# Reading a minibinder's interface with a MerR-type protein

Our target is a bacterial protein annotated as containing a MerR-type helix-turn-helix domain, and the sequence here may be just one domain of it.

Target sequence: MAISGSPKKIAQDIADGYQSLTPPGLKQYSAQDLKTILSVLQLVRREIRQIQIPLEDILLIKAKNVKLSRLNQAEMVLRSYCRKKRILL

The site is mostly helical and rich in arginine. The target presents a hydrophobic patch at L55, I58 and I61, with K62 alongside, and a polar middle at N65 and N72. Farther along, its M76 lies near R79 and R83, while R45 and R49 form a positively charged flank.

We begin with a 67-residue minibinder, two helices joined by an acidic loop.

Starting sequence: SREEIIELLIDLYDNINTNTTTINTLRTIIADDDDDDDDGDLREFISFAEQQIDDLEKLMKKLVKML

Predicted structure:
């Protein structure tokens, strides 16, 4: 268990652009940690999708879309890493 | 502003293309791989990416009406 602090904060920082997932960085995580990271990526994505923003708030809509894009990219990197390492999620 | 709406539409279109690429990549992996252990997880992500495209298209339609 190499996750320090709140697992949810990893996903929040990814959405906010403060960190990203990379194959070298993922080496530090156990299979259980990787499953936890996937779970919190999906949780935070669901929370952000539920935020309703009026259409006139164009910049807020843009910011939401960027956060969702970052979370989706992180999930793809995580799933690609796990498939290469034959780690079942 | 109109310019802000157009910039957002471009961003949403780019995100649709990214999701489409993800779907195509995952479908290619599934087609090349006879090991069915992995397919359920990848198919679930494909379904999610398809839903994301639908959401983005609906948002784009609403934004176009604002132009």
């Amino acid at each position: 268990m190499a996750i320090s602090g709140s697992p949810k904060k990893i996903a929040q920082d990814i959405a906010d652009g403060y960190q990203s997932l990379t194959p070298p960085g993922l080496k530090q995580y156990s299979a259980q940690d990787l499953k936890t990271i996937l779970s919190v990526l999906q949780l935070v994505r669901r929370e952000i999708r539920q935020i309703q923003i009026p259409l006139e708030d164009i910049l807020l809509i843009k910011a939401k879309n960027v956060k969702l894009s970052r979370l989706n990219q992180a999930e793809m990197v995580l799933r690609s890493y796990c498939r290469k390492k034959r780690i079942l999620l | 502003s109109r310019e802000e709406i157009i910039e957002l539409l471009i961003d949403l279109y780019d995100n649709i293309n990214t999701n489409t690429t993800t779907i195509n990549t995952l479908r290619t992996i599934i087609a090349d791989d006879d090991d069915d252990d992995d397919d359920g997880d990848l198919r679930e992500f494909i379904s999610f990416a398809e839903q994301q495209i639908d959401d983005l298209e609906k948002l784009m339609k609403k934004l176009v009406k604002m132009l």

Every structure and outcome here comes from computational prediction, and none was measured. Each variant is made from the current lead and compared with it.

## E7W

Would you expect E7W to push affinity up or down? Down, according to the prediction. In the binder's first helix, E7 only grazes target K62, and tryptophan finds no lasting partner. Even a loosely placed negative charge may be worth more near this lysine than a large ring. We keep the starting design.

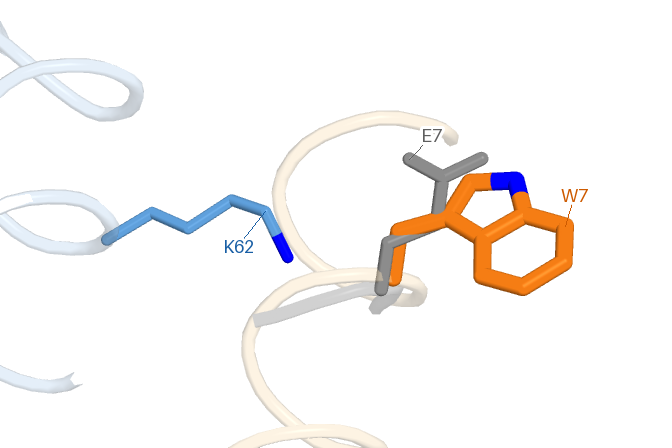
E7W near target K62, with the old side chain in gray, the new one in orange and target residues in blue. The close-ups each come from a single predicted structure, whose polar contacts are dashed; a bond that most other predictions lack is treated as absent in the text.

## F48E

Does F48E weaken the interaction? No, the predicted interaction tightens. In the binder's second helix, F48 rests against target R45 and R49. Glutamate keeps those contacts and adds salt bridges to both arginines, which probably explains the gain.

Elsewhere, binder N19 gains a hydrogen bond to target N72, binder Q52 switches its hydrogen bond from target R49 to N72, and binder D41 loses a backbone hydrogen bond with target R79. This variant becomes the current lead.

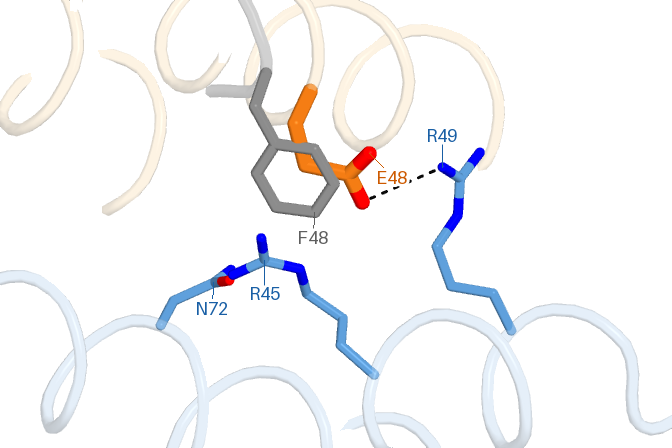
F48E with target R45, R49 and N72.

## N15K

Could we order N15K without worrying about losing binding? No, predicted binding drops sharply. Binder N15, in the first helix, lightly brushes target N65 and S69. With lysine, the binder cannot be placed reliably, so we have no new contacts to read. A long, positive side chain may be unwelcome on this basic surface, but that is conjecture.

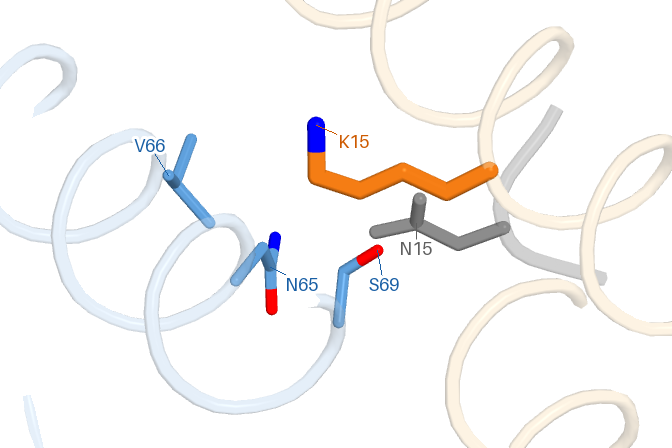
N15K with target N65, V66 and S69.

## L56V

What is the predicted effect of L56V on binding? Negative. Binder L56, in the second helix, just reaches target N65, whereas valine makes no persistent contact. Binder E48 also stops resting against target R49, although binder N15 and F45 gain contacts. Valine is shorter and less comfortable in a helix, so the cost may lie in how the binder holds its shape.

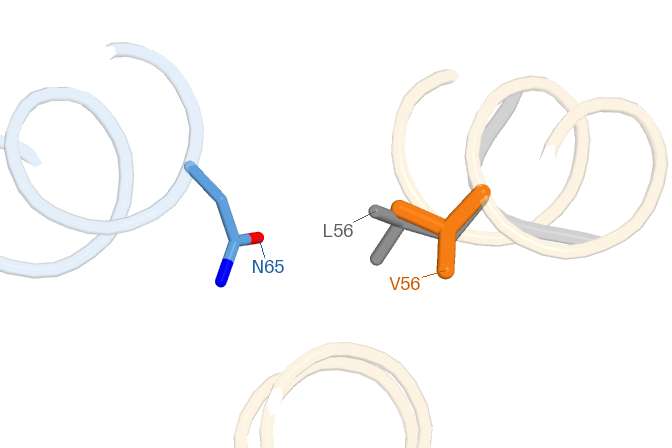
L56V with target N65.

## D55R

How would you categorise D55R: affinity-enhancing, affinity-reducing or affinity-neutral? Strongly affinity-reducing, as modelled. Binder D55, in the second helix, forms a salt bridge with target R49. Arginine still touches that residue but sets positive charge beside positive charge, so repulsion is the likely cause. Contacts farther away go too, including that of binder L26 with target M76.

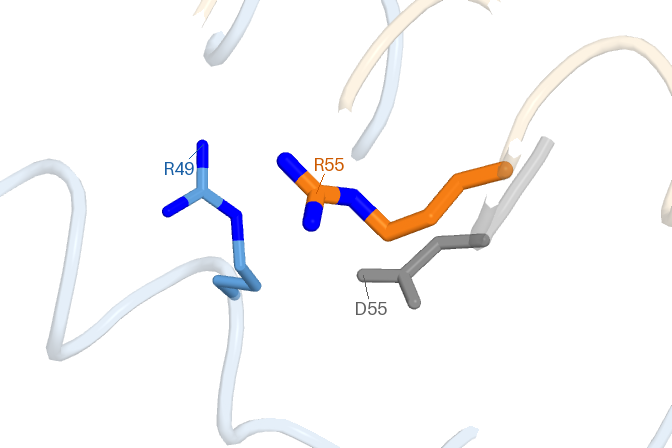
D55R with target R49.

## L63F

Which way do you think L63F moves affinity? The prediction is down. Near the end of the binder's second helix, L63 skims target L55 and I58, while phenylalanine settles against target L55 and I61. Binder D38 gains a salt bridge to target R83, but binder I5, N19 and E48 all lose contacts. Making room for the ring may shift the rest of the interface.

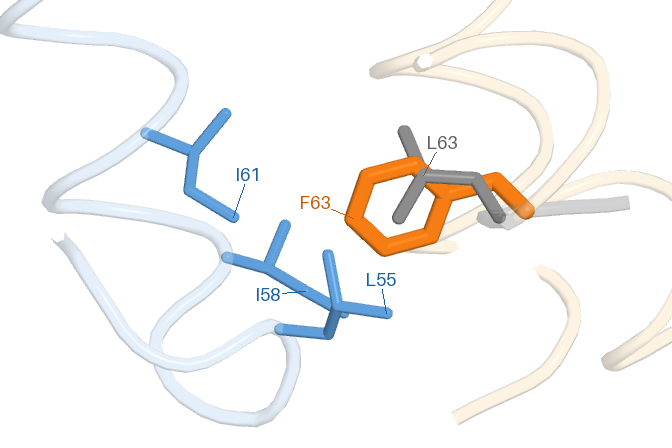
L63F with target L55, I58 and I61.

## L26Q

Does L26Q loosen the binder's hold? Yes, the computed interaction is much weaker. Binder L26, in the first helix, lies against target M76, a good hydrophobic pairing. Glutamine hardly reaches the methionine, and its polar amide is probably a poor match for it. Binder N19 also loses its hydrogen bond to target N72, and binder E48 trades close contact with target R45 and R49 for an extra salt bridge to R46.

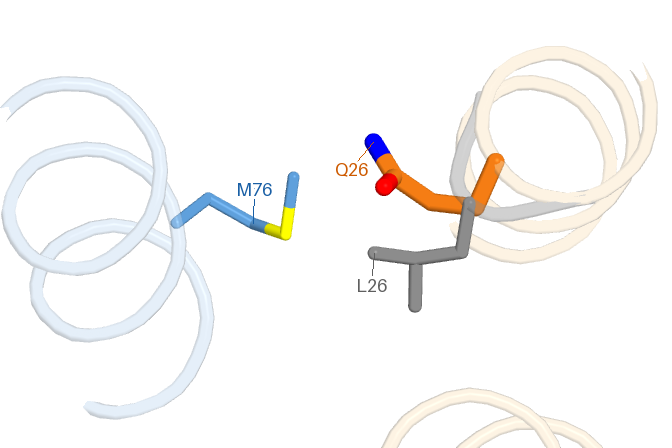
L26Q with target M76.

## L59M

Is L59M safe to order if we want to keep binding? No, binding is expected to fall. Binder L59, in the second helix, sits at the fringe of target L55, I61 and N65. Methionine makes fuller contact with the first two, but binder I5 comes away from target I58. That loss, or the cost of fixing a flexible side chain in place, may outweigh the local gain. The current lead still carries only F48E.

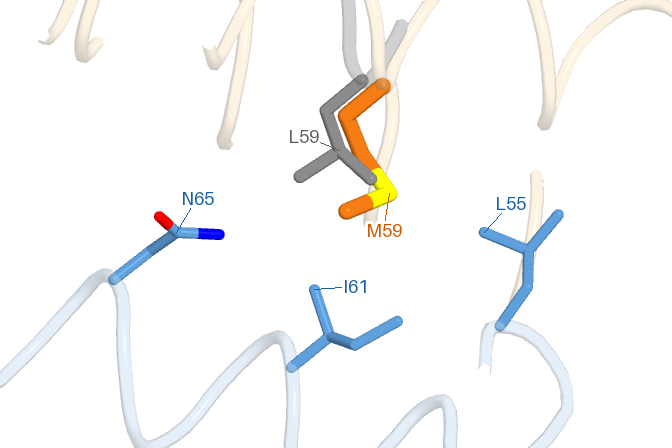
L59M with target L55, I61 and N65.

## Q51D

What verdict describes the modelled effect of Q51D on binding? Positive. Binder Q51, in the second helix, leans on target R49, and aspartate touches it only faintly, so the contacts do not explain the gain. Added negative charge near the arginine may help even without a salt bridge. Q51D joins F48E in the current lead.

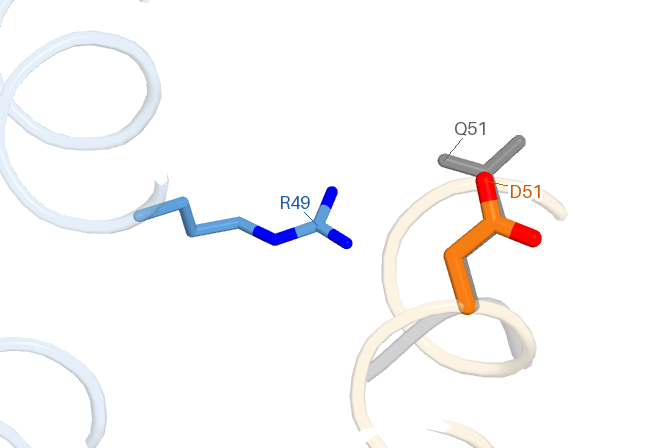
Q51D with target R49.

## I29W

Does I29W count as affinity-enhancing, reducing or neutral? Enhancing, by prediction. Late in the binder's first helix, I29 contacts only target R83. Tryptophan spreads across target M76, R79, S80 and R83, and adds a backbone hydrogen bond with R83. Its broad ring suits both methionine and the flat faces of arginines, and that wider coverage plausibly accounts for the gain. We carry I29W forward.

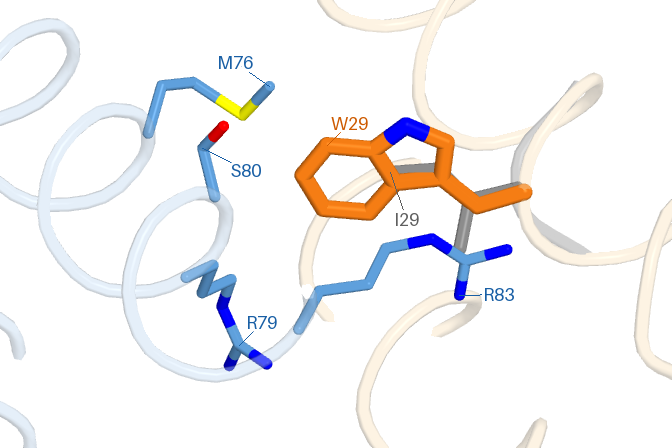
I29W with target M76, R79, S80 and R83.

## S47R

What is your view of S47R: affinity up or down? Neither, it seems from the prediction. Position 47, in the binder's second helix, has no sustained contact with the target as serine or as arginine. The added positive charge is presumably too far away to matter, and the current lead stands.

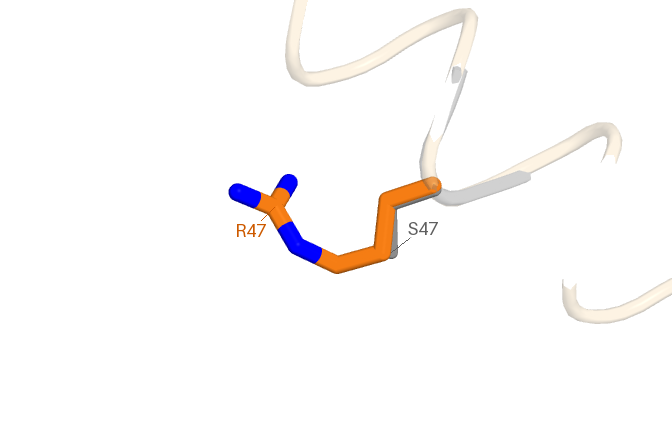
S47R on the binder, with no target residue near enough to show.

## W29T

Does W29T weaken the interaction? Yes, and the predicted loss is large. Of the target residues covered by binder W29, threonine reaches only R83, and the backbone hydrogen bond is gone. Binder D41 also loses its salt bridge to target R79. Like isoleucine, threonine appears too small to span this surface, so we keep tryptophan.

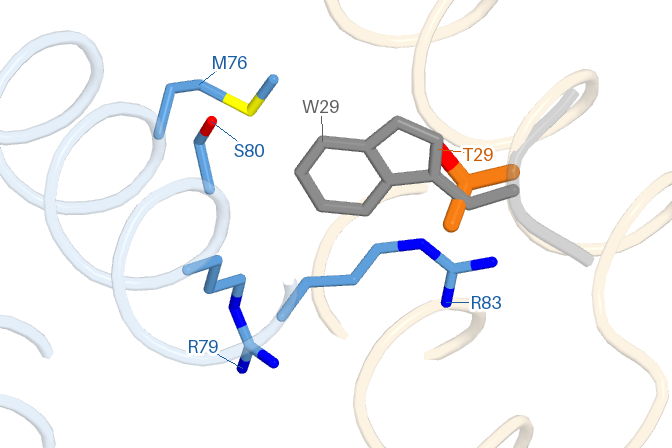
W29T with target M76, R79, S80 and R83.

## D55E

Can we order D55E and expect to keep binding? Yes, predicted binding holds steady. Either acid at binder position 55 forms the salt bridge to target R49, though with glutamate, binder E48 no longer lies along that arginine. Taken with D55R, this suggests that charge matters more than length here. The current lead retains aspartate.

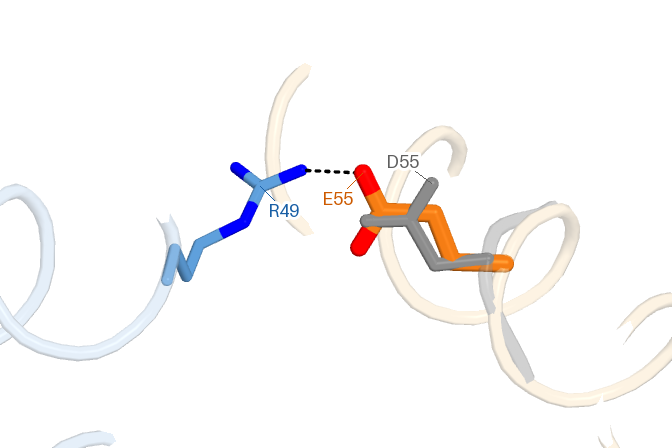
D55E with target R49.

## D14N

What does D14N do to computed binding? Nothing, essentially. Neither side chain at this position in the binder's first helix engages the target consistently, which may be why the charge is dispensable. Binder E48 loses contacts, including its salt bridge to target R49, with no evident penalty. The mutation is not carried forward.

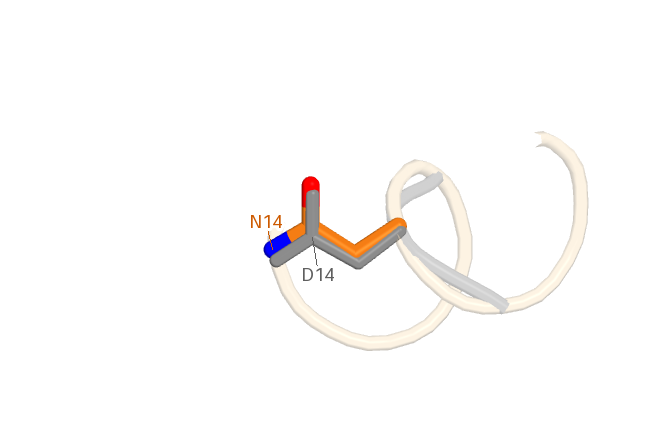
D14N on the binder, with no target residue near enough to show.

## D33E

Where would you file D33E: enhancing, reducing or neutral? Neutral for predicted affinity. In the binder's loop, both aspartate and glutamate form a salt bridge with target R83, so the pairing seems to tolerate either length. Neighbouring binder D32 gains a bridge to the same arginine without clear benefit. We keep D33.

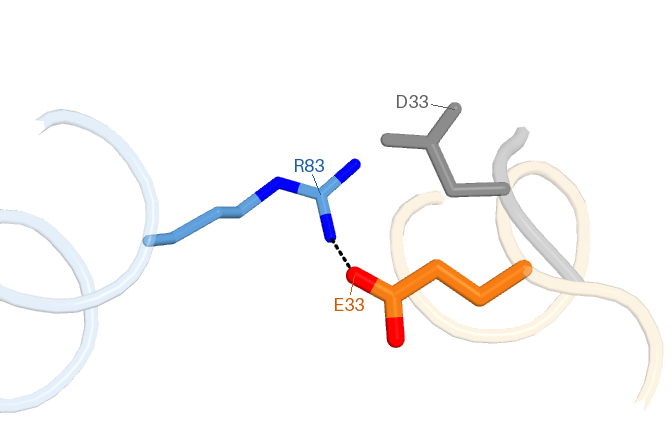
D33E with target R83.

## F45M

Would you say F45M raises affinity or lowers it? Neither, as far as the prediction shows. Binder F45, in the second helix, nestles against target R45, E75, M76 and R79. Methionine keeps all but R45, while binder L42 and E48 lose some contact. Another sizeable hydrophobic side chain apparently does much the same job, and F45 stays.

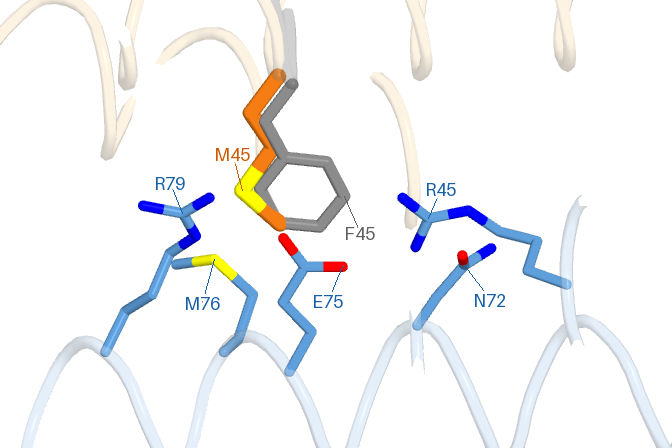
F45M with target R45, N72, E75, M76 and R79.

## N19T

Does N19T weaken the binder's grip? No, the modelled interaction is essentially unaffected. Binder N19, in the first helix, hydrogen-bonds to target N72, which threonine only brushes. Binder E48 loses contacts with target R45 and R49, while binder E44 and E48 gain salt bridges to target R46. These changes may offset each other, or the hydrogen bond may contribute little. The current lead is unchanged.

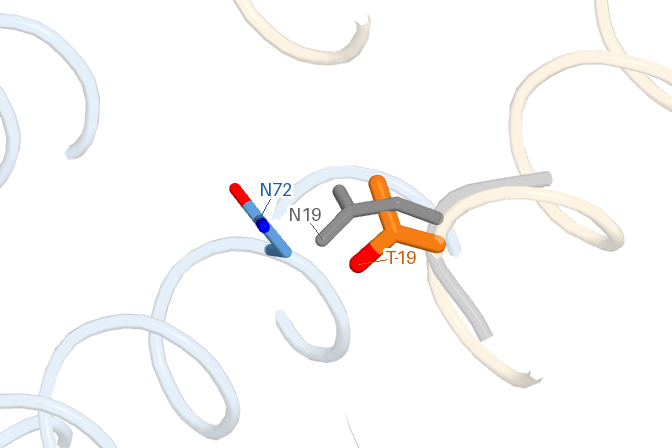
N19T with target N72.

## What this target wants from a binder

The best design combines F48E, Q51D and I29W. It is predicted to be far better than the start, and its interface is modelled with confidence.

Final sequence: SREEIIELLIDLYDNINTNTTTINTLRTWIADDDDDDDDGDLREFISEAEDQIDDLEKLMKKLVKML

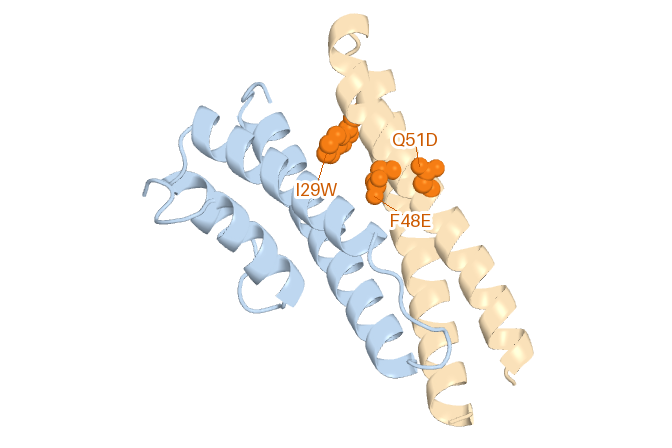
The final complex, with the target in pale blue, the binder in pale orange and the side chains from I29W, F48E and Q51D as orange spheres.

The predictions favor negative charge facing target R45 and R49: glutamate at binder position 48, aspartate at 51 and either acid at 55. Around target M76, R79 and R83, they favor broad hydrophobic coverage, with leucine at binder position 26, tryptophan at 29 and phenylalanine or methionine at 45. Binder D33 and D41 border that patch with salt bridges.

At the other end, binder I5, L8, L63 and M66 cover the target's hydrophobic patch, and binder D11 pairs with target K62. Leucine at binder positions 56, 59 and 63 fares better than each replacement tried, even those making more local contact.

Above all, the predictions argue against arginine at binder position 55, lysine at 15, a polar side chain such as glutamine at 26 and a small one at 29. They also favor keeping glutamate over tryptophan at binder position 7, where the ring finds no surface to cover.